# Mutations in a nanobody designed against a DUF4258 domain-containing protein

The target was a DUF4258 domain-containing protein from Candidatus Woesearchaeota archaeon.

Target sequence: MQIHYTEHAQKRMKQRAITLPEVEHVLMHPTFVLKHTDGRNESGGTINNRKIRVIFTLQEKHIKVITVI

Starting nanobody, numbered sequentially rather than by an antibody scheme: EVQLVESGGGLVQPGGSLRLSCVGSGRSFSDYVFGWYRQAPGQEPEFLARIYDPDIIFYADSVKGRFTISRDLAKSTVYLQMDYLKPEDTAVYYCNAISYSGSDSAWGQGTQVTVSS

Folding the sequences together gives this model.
């Protein structure tokens, strides 16, 4: 699966010290998922006692990560 | 609330194929994200595949190219097609559902897959 990151998502990952493997882990092993009414999806999980929430959209051949919280 | 039942396991020779099925009941199948895991005796559970929809699928590196996850919404079923099976694939296979409502997950009871000559 191809994962593309927006400039905003990359900035938030740097600001919050969230790594690419951590985002991938949450997408593969979410403890919860949410489908927002505006078409965005959310997957959440906990890594090293840190809650990570990945906001993304489904594209035809890839996931586009919009932000990370 | 959602109940999952796996089937399709069994004994197969190395190099063979099996298709596992996971039937969901109790709630709309489209309200869940599905995955497959396996566990060999004495081992931690191993992630195999996750499907959000037909175009958004993740695989563990150990099974890429050999296993294929899919779903049939009309039958409320998730499949795991397993090809080129090896003795190392011997394990109990579990399907998993995570609700899009954000509060619930479920596991099936498991189905045994044994790869041996």
């Amino acid at each position: 699966m191809q994962i593309h990151y927006t400039e905003h998502a990359q900035k938030r990952m740097k600001q919050r010290a969230i790594t690419l493997p951590e985002v991938e882990h949450v997408l593969m092993h979410p403890t919860f998922v949410l489908k927002h009414t505006d078409g965005r999806n959310e997957s959440g999980g906990t890594i090293n006692n840190r809650k990570i929430r990945v906001i993304f959209t489904l594209q035809e051949k890839h996931i586009k990560v919009i932000t990370v919280i | 609330e959602v109940q999952l039942v796996e089937s399709g396991g069994g004994l197969v020779q190395p190099g063979g194929s099996l298709r596992l099925s996971c039937v969901g009941s109790g709630r709309s199948f489209s309200d869940y994200v599905f995955g497959w895991y396996r566990q060999a005796p004495g081992q931690e559970p191993e992630f195999l595949a996750r499907i959000y929809d037909p175009d958004i699928i993740f695989y563990a590196d150990s099974v890429k190219g050999r296993f294929t996850i899919s779903r049939d919404l009309a039958k409320s079923t998730v499949y795991l097609q397993m090809d080129y099976l090896k003795p190392e694939d011997t394990a109990v296979y579990y399907c998993n559902a995570i609700s899009y409502s954000g509060s619930d997950s479920a596991w099936g009871q498991g189905t045994q897959v044994t790869v041996s000559s």

All structures and changes in binding were computed, not measured in the laboratory.

## CDR2 and CDR3 side chains at the target surface

The binder variant carrying Tyr52→Leu and Asp55→Gly was predicted to lose much of its affinity. In the starting design's CDR2, Tyr52 hydrogen-bonded to target Ser43 and the backbone of target Leu27 and rested against target Phe56, while Asp55 only grazed target Met1. Leucine has neither ring nor hydroxyl, and glycine can loosen a loop, so either mutation could explain why no reliable complex emerged.

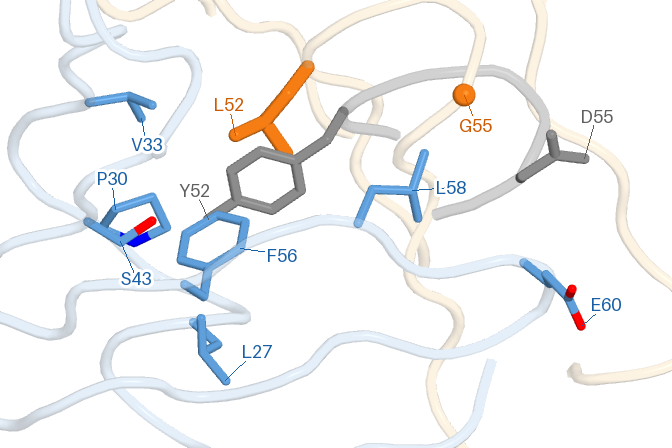
Tyr52→Leu and Asp55→Gly near target Leu27, Ser43 and Phe56, with old side chains in gray, new ones in orange and target residues in blue. In every panel, a dashed line is a polar contact in that particular model; the text goes by what most predictions agree on, which may be fewer bonds.

When the binder took on Tyr100→Ala, its predicted engagement with the target was essentially preserved. This CDR3 tyrosine had lain along target Val33, Leu34 and Lys35, whereas alanine merely brushed Val33 and Leu34. The ring apparently contributed little, but its removal offered no advantage and was not carried forward.

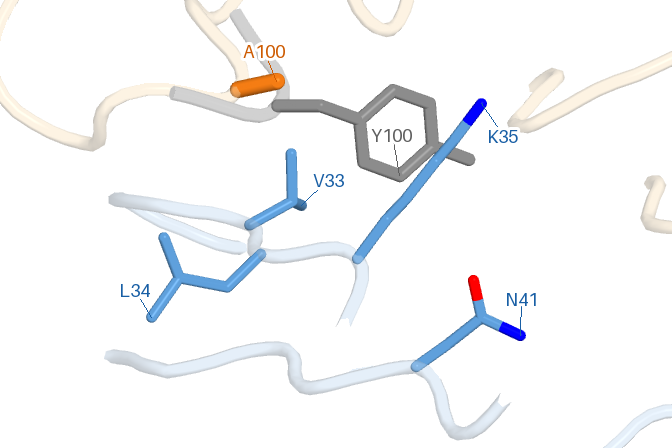
Tyr100→Ala beside target Val33, Leu34 and Lys35.

For Arg50→His in CDR2, computed binding was far lower. Binder Arg50 had donated a hydrogen bond to the backbone of target Met28, a helix residue, and the variant could not be placed with confidence. Histidine was probably too short to reach the same carbonyl.

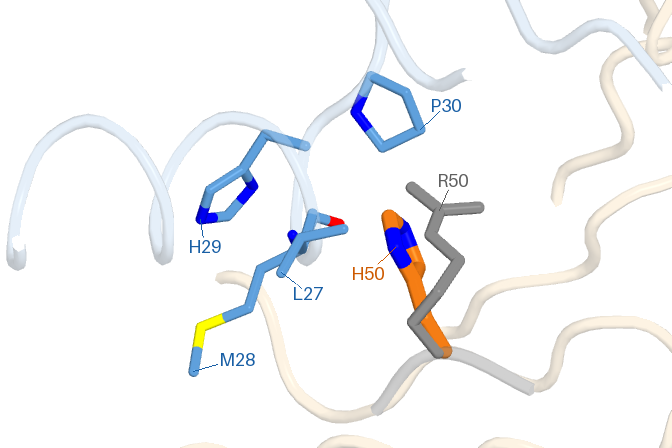
Arg50→His, superimposed on the earlier design's pose, near target Met28 and His29.

Following Tyr52→Phe, the binder was predicted to bind more weakly. Phenylalanine retained a ring that could meet target Phe56 but lacked the hydroxyl that had bonded to target Leu27 and Ser43, and the binding mode became uncertain. At this stage, those hydrogen bonds seemed to help hold CDR2 in place.

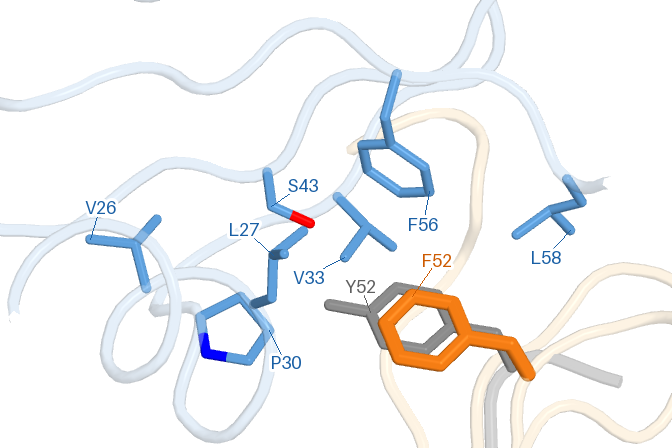
Tyr52→Phe among target Leu27, Ser43 and Phe56.

Ile98→Asn in CDR3 was expected to weaken the complex. Binder Ile98 had sat against target Pro30 and Phe32, and no dependable arrangement was found with asparagine. An amide is costly to remove from water, and these nonpolar side chains presumably offered little in return.

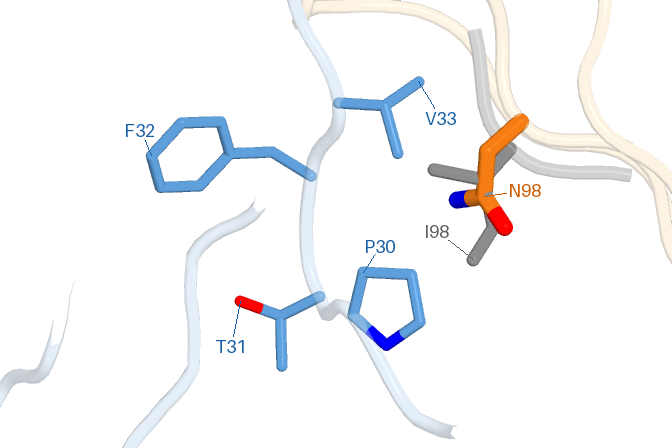
Ile98→Asn facing target Pro30 and Phe32.

Once Tyr52→His was in the sequence, predicted affinity was much lower. The variant had no well-defined position on the target. The smaller, more polar imidazole probably could neither reproduce the tyrosine's reach to target Leu27 and Ser43 nor cover target Phe56 as well as a six-membered ring.

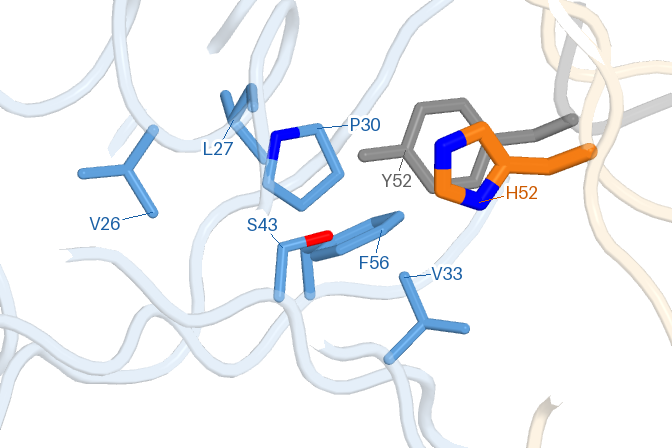
Tyr52→His near target Leu27, Ser43 and Phe56.

The Arg50→Trp variant suffered a large loss of predicted affinity. Its contacts could not be assigned reliably, but a rigid indole would be poorly shaped to replace the arginine's bond to the backbone of target Met28. Together with the histidine result, this suggested that binder position 50 needed a long, flexible donor, and possibly a positive charge.

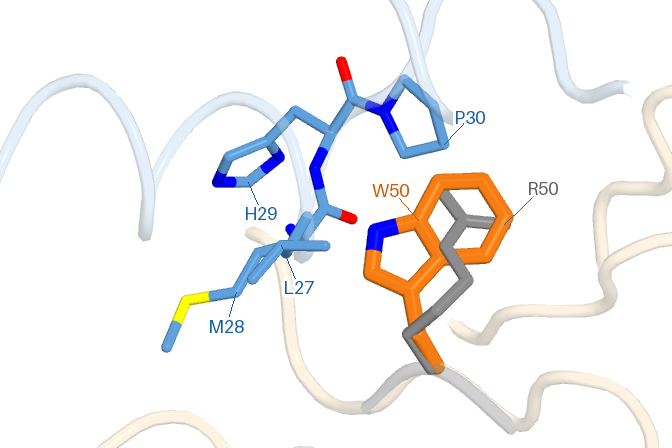
Arg50→Trp, superimposed on the earlier design's pose, near target Met28 and His29.

## CDR2 and the target's 59–62 loop

When the binder took on Ile56→His, its predicted engagement was greatly enhanced. Isoleucine had made only nonpolar contact with target Leu58 and Ile63. Histidine kept those contacts, reached target Met1, and hydrogen-bonded to the backbone of target Gln59 and His62. Its flat ring, able both to donate and to accept hydrogen bonds, appeared to suit a site where loop backbone bordered hydrophobic side chains. This variant replaced the starting design as the running best.

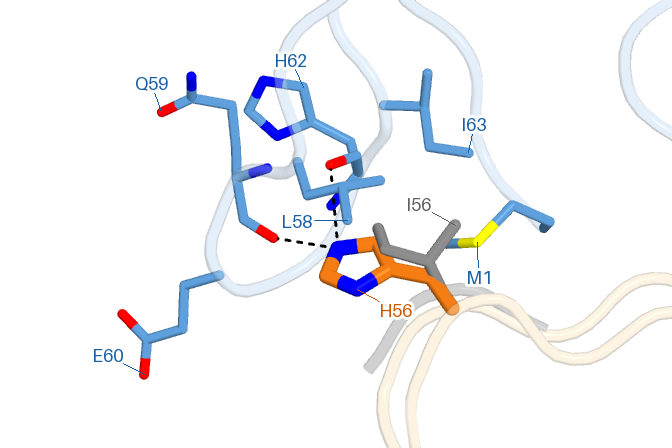
Ile56→His among target Met1, Leu58, Gln59, His62 and Ile63.

## CDR3 and the target strand around Val33

For Ser99→Leu, computed binding was lower than that of the running best. Serine and leucine alike made only glancing contact with target Val33 from this CDR3 position, so the contacts did not explain the loss.

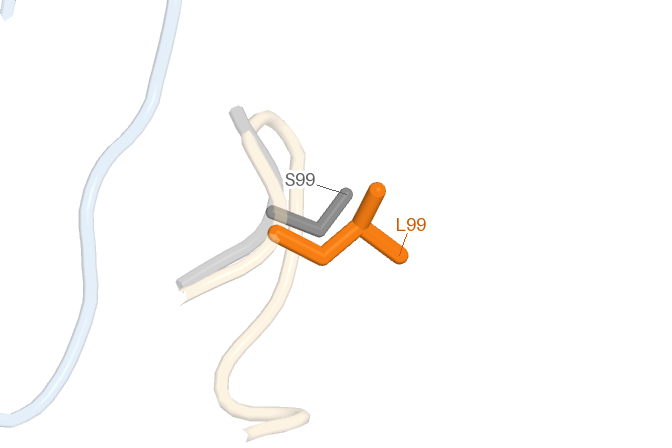
Ser99→Leu, with no target residue near enough to be drawn.

Following Ile98→Met, the binder was predicted to bind about as strongly as before. Methionine maintained the isoleucine's contacts in the running best, with target Pro30, Phe32 and Val33, and added target Thr31. The patch seemed to require nonpolar character more than an exact shape. Binder Ile98 was retained.

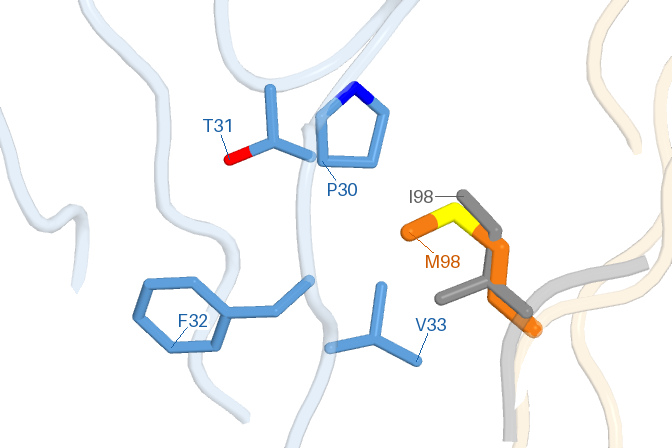
Ile98→Met against target Pro30, Thr31, Phe32 and Val33.

## The center and rim of the interface

Tyr52→Phe, now made in the presence of binder His56, was expected to leave the strength of the complex about unchanged. The ring still met target Phe56, although the hydrogen bonds to target Leu27 and Ser43 were gone. Because the same mutation had hurt the starting design, His56 may have anchored CDR2 well enough to make the hydroxyl dispensable. The running best kept Tyr52.

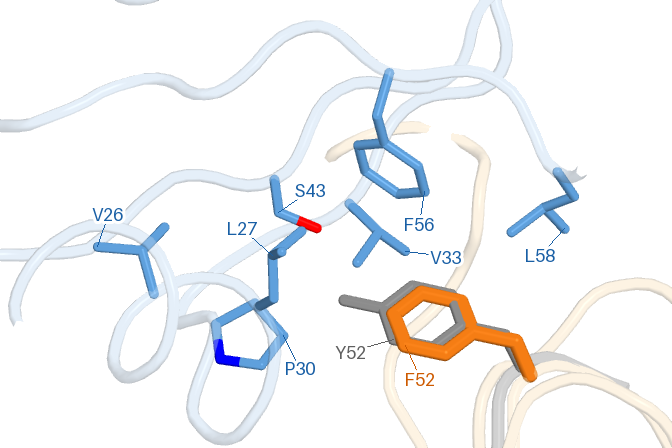
Tyr52→Phe beside target Leu27, Ser43, Phe56 and Leu58.

Once Asp55→Asn and Ser101→Lys were in the sequence, predicted affinity was higher. Before and after, binder residue 55 in CDR2 only skimmed target Met1 and Glu60, and residue 101 in CDR3 only skimmed target Val33 and Leu34. Removing a negative charge near target Glu60 may have eased repulsion, but the contacts showed no cause and neither mutation was tested alone. Both entered the running best.

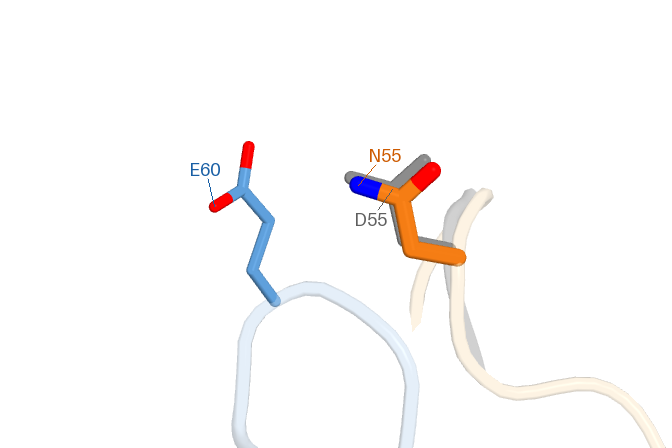
Asp55→Asn near target Glu60.

The Ile98→Gln variant was predicted to lose a great deal of affinity. No trustworthy complex was obtained. Glutamine is close in size to the tolerated methionine, which pointed to polarity as the difficulty beside target Pro30, Phe32 and Val33.

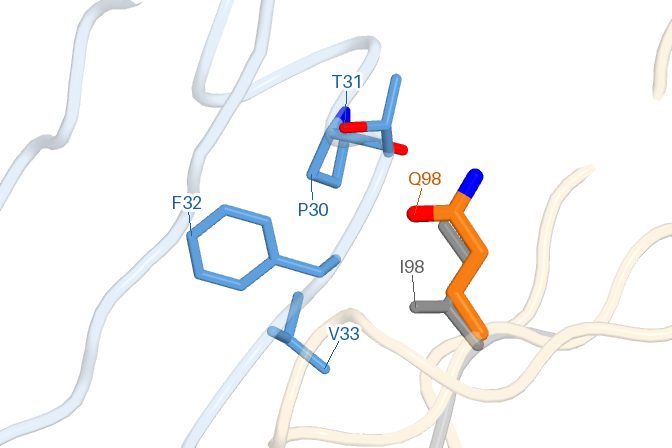
Ile98→Gln, superimposed on the earlier design's pose, near target Pro30, Phe32 and Val33.

When the binder took on Val33→Ser and Gly102→Trp, its modelled engagement was severely impaired. Binder Val33 in CDR1 had touched the target's own Val33, to which binder Gly102 in CDR3 was joined by a hydrogen bond between backbones. Neither replacement held a consistent contact. Binder Ile98 also lost target Pro30, while binder Arg50 settled against target Met28. Serine may have removed useful nonpolar surface, or tryptophan may have pushed CDR3 off the strand, but their effects could not be separated.

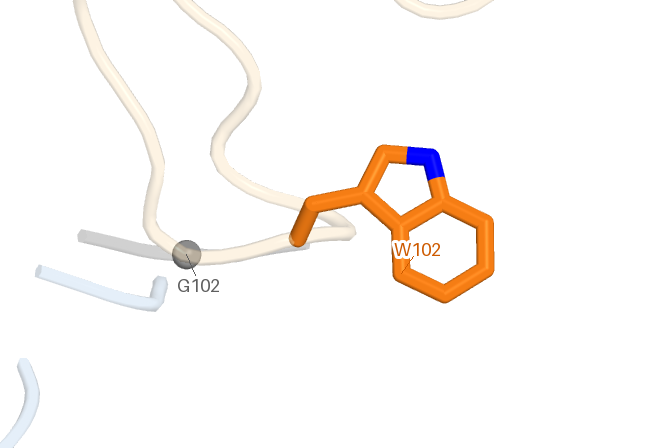
Gly102→Trp, with the old binder superimposed on the new pose and no target residue near enough to be drawn.

For Tyr52→Gly with Lys101→Tyr, computed binding was far lower. The binder's placement became unreliable. Glycine eliminated the side chain that had met target Leu27, Ser43 and Phe56, whereas binder Lys101 had hardly engaged the target. Loss of the ring at position 52 was a plausible cause, although the new tyrosine could also have contributed.

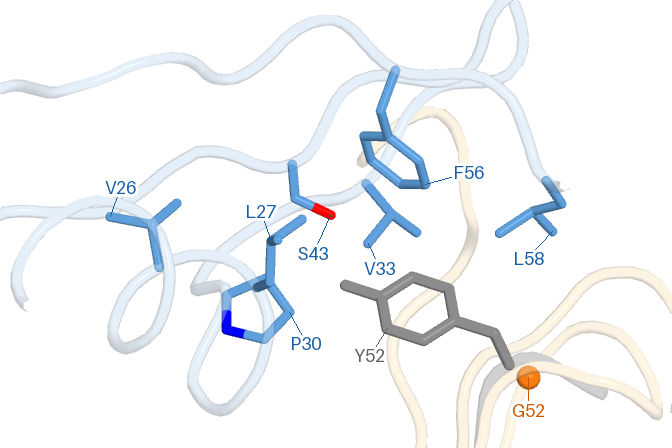
Tyr52→Gly, superimposed on the earlier design's pose, near target Leu27, Ser43 and Phe56.

Following Ile98→Asp, the binder was predicted to bind much more weakly. No convincing binding mode remained. Aspartate would have buried a charge against target Pro30, Phe32 and Val33, probably the same kind of mismatch as with asparagine and glutamine.

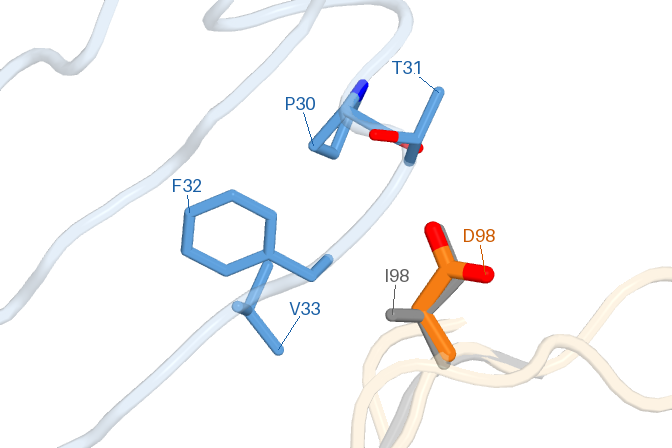
Ile98→Asp, superimposed on the earlier design's pose, near target Pro30, Phe32 and Val33.

Phe58→Tyr in CDR2 was expected to weaken the complex greatly. Binder Phe58 had nestled among target Met1, Ile3, Leu27, Met28 and Ile63, and the variant's position could not be established. The mutation added only a hydroxyl, suggesting that this hydrophobic cluster lacked either the room or a hydrogen-bond partner for it.

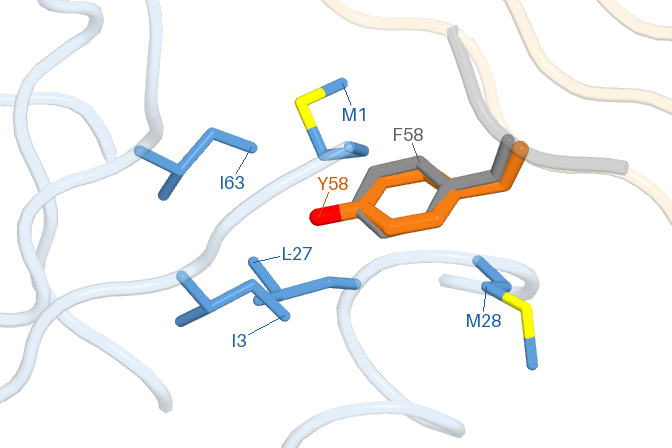
Phe58→Tyr among target Met1, Ile3, Leu27, Met28 and Ile63.

## CDR3 near target Thr31

Once Ser105→Asn was in the sequence, predicted affinity was higher. Binder Ser105 had made no persistent contact, whereas asparagine hydrogen-bonded to the backbone of target Thr31. The longer side chain probably bridged a gap that serine could not, further securing CDR3 to the strand. The mutation was kept.

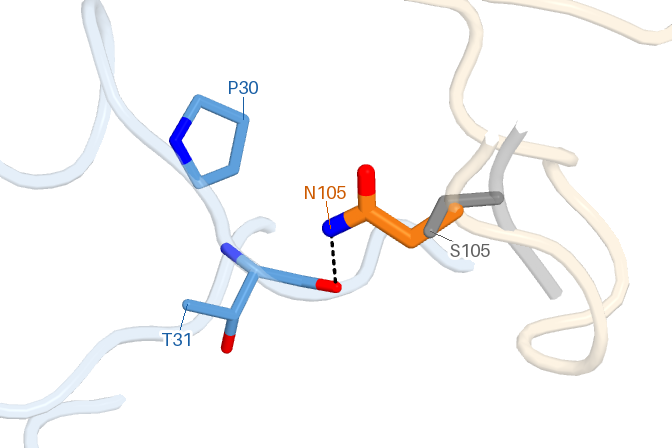
Ser105→Asn beside target Pro30 and Thr31.

## The whole interface

The best design overall combined Asp55→Asn, Ile56→His, Ser101→Lys and Ser105→Asn, and was predicted to bind far more strongly than the starting nanobody.

Final sequence: EVQLVESGGGLVQPGGSLRLSCVGSGRSFSDYVFGWYRQAPGQEPEFLARIYDPNHIFYADSVKGRFTISRDLAKSTVYLQMDYLKPEDTAVYYCNAISYKGSDNAWGQGTQVTVSS

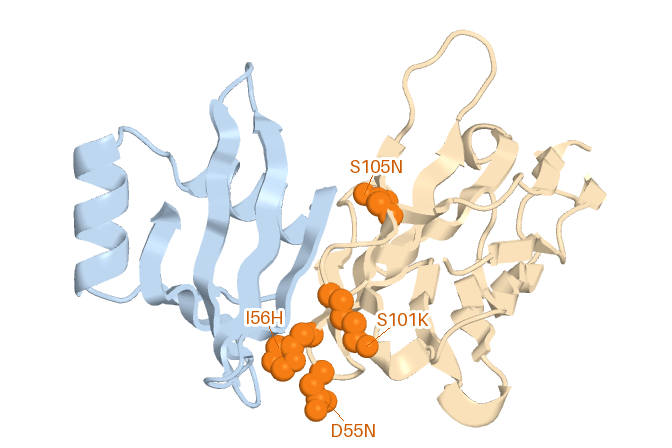
The final complex, with the target in pale blue, the binder in pale orange and side chains that differ from the start as orange spheres.

The predictions favored a binder that covered the target's nonpolar patches while hydrogen-bonding to the backbone beside them. In CDR2, this meant arginine at 50 to reach target Met28, histidine at 56 for the target's 59–62 loop, and phenylalanine at 58 for the hydrophobic cluster. Position 52 favored tyrosine, with phenylalanine tolerated once His56 was present.

In CDR3, they favored isoleucine or methionine at 98 and asparagine at 105, while the ring of Tyr100 was dispensable in the starting design. Binder Asn55 and Lys101 were supported only as a pair. Framework Tyr37 and Phe47 also contacted the target around His29 but were never varied.

The predictions disfavored polar or charged residues at binder position 98, histidine or tryptophan at 50, histidine at 52, a hydroxyl on the ring at 58, and leucine at 99. They also disfavored the paired mutations that removed the ring at 52 or replaced binder Val33 and Gly102 together.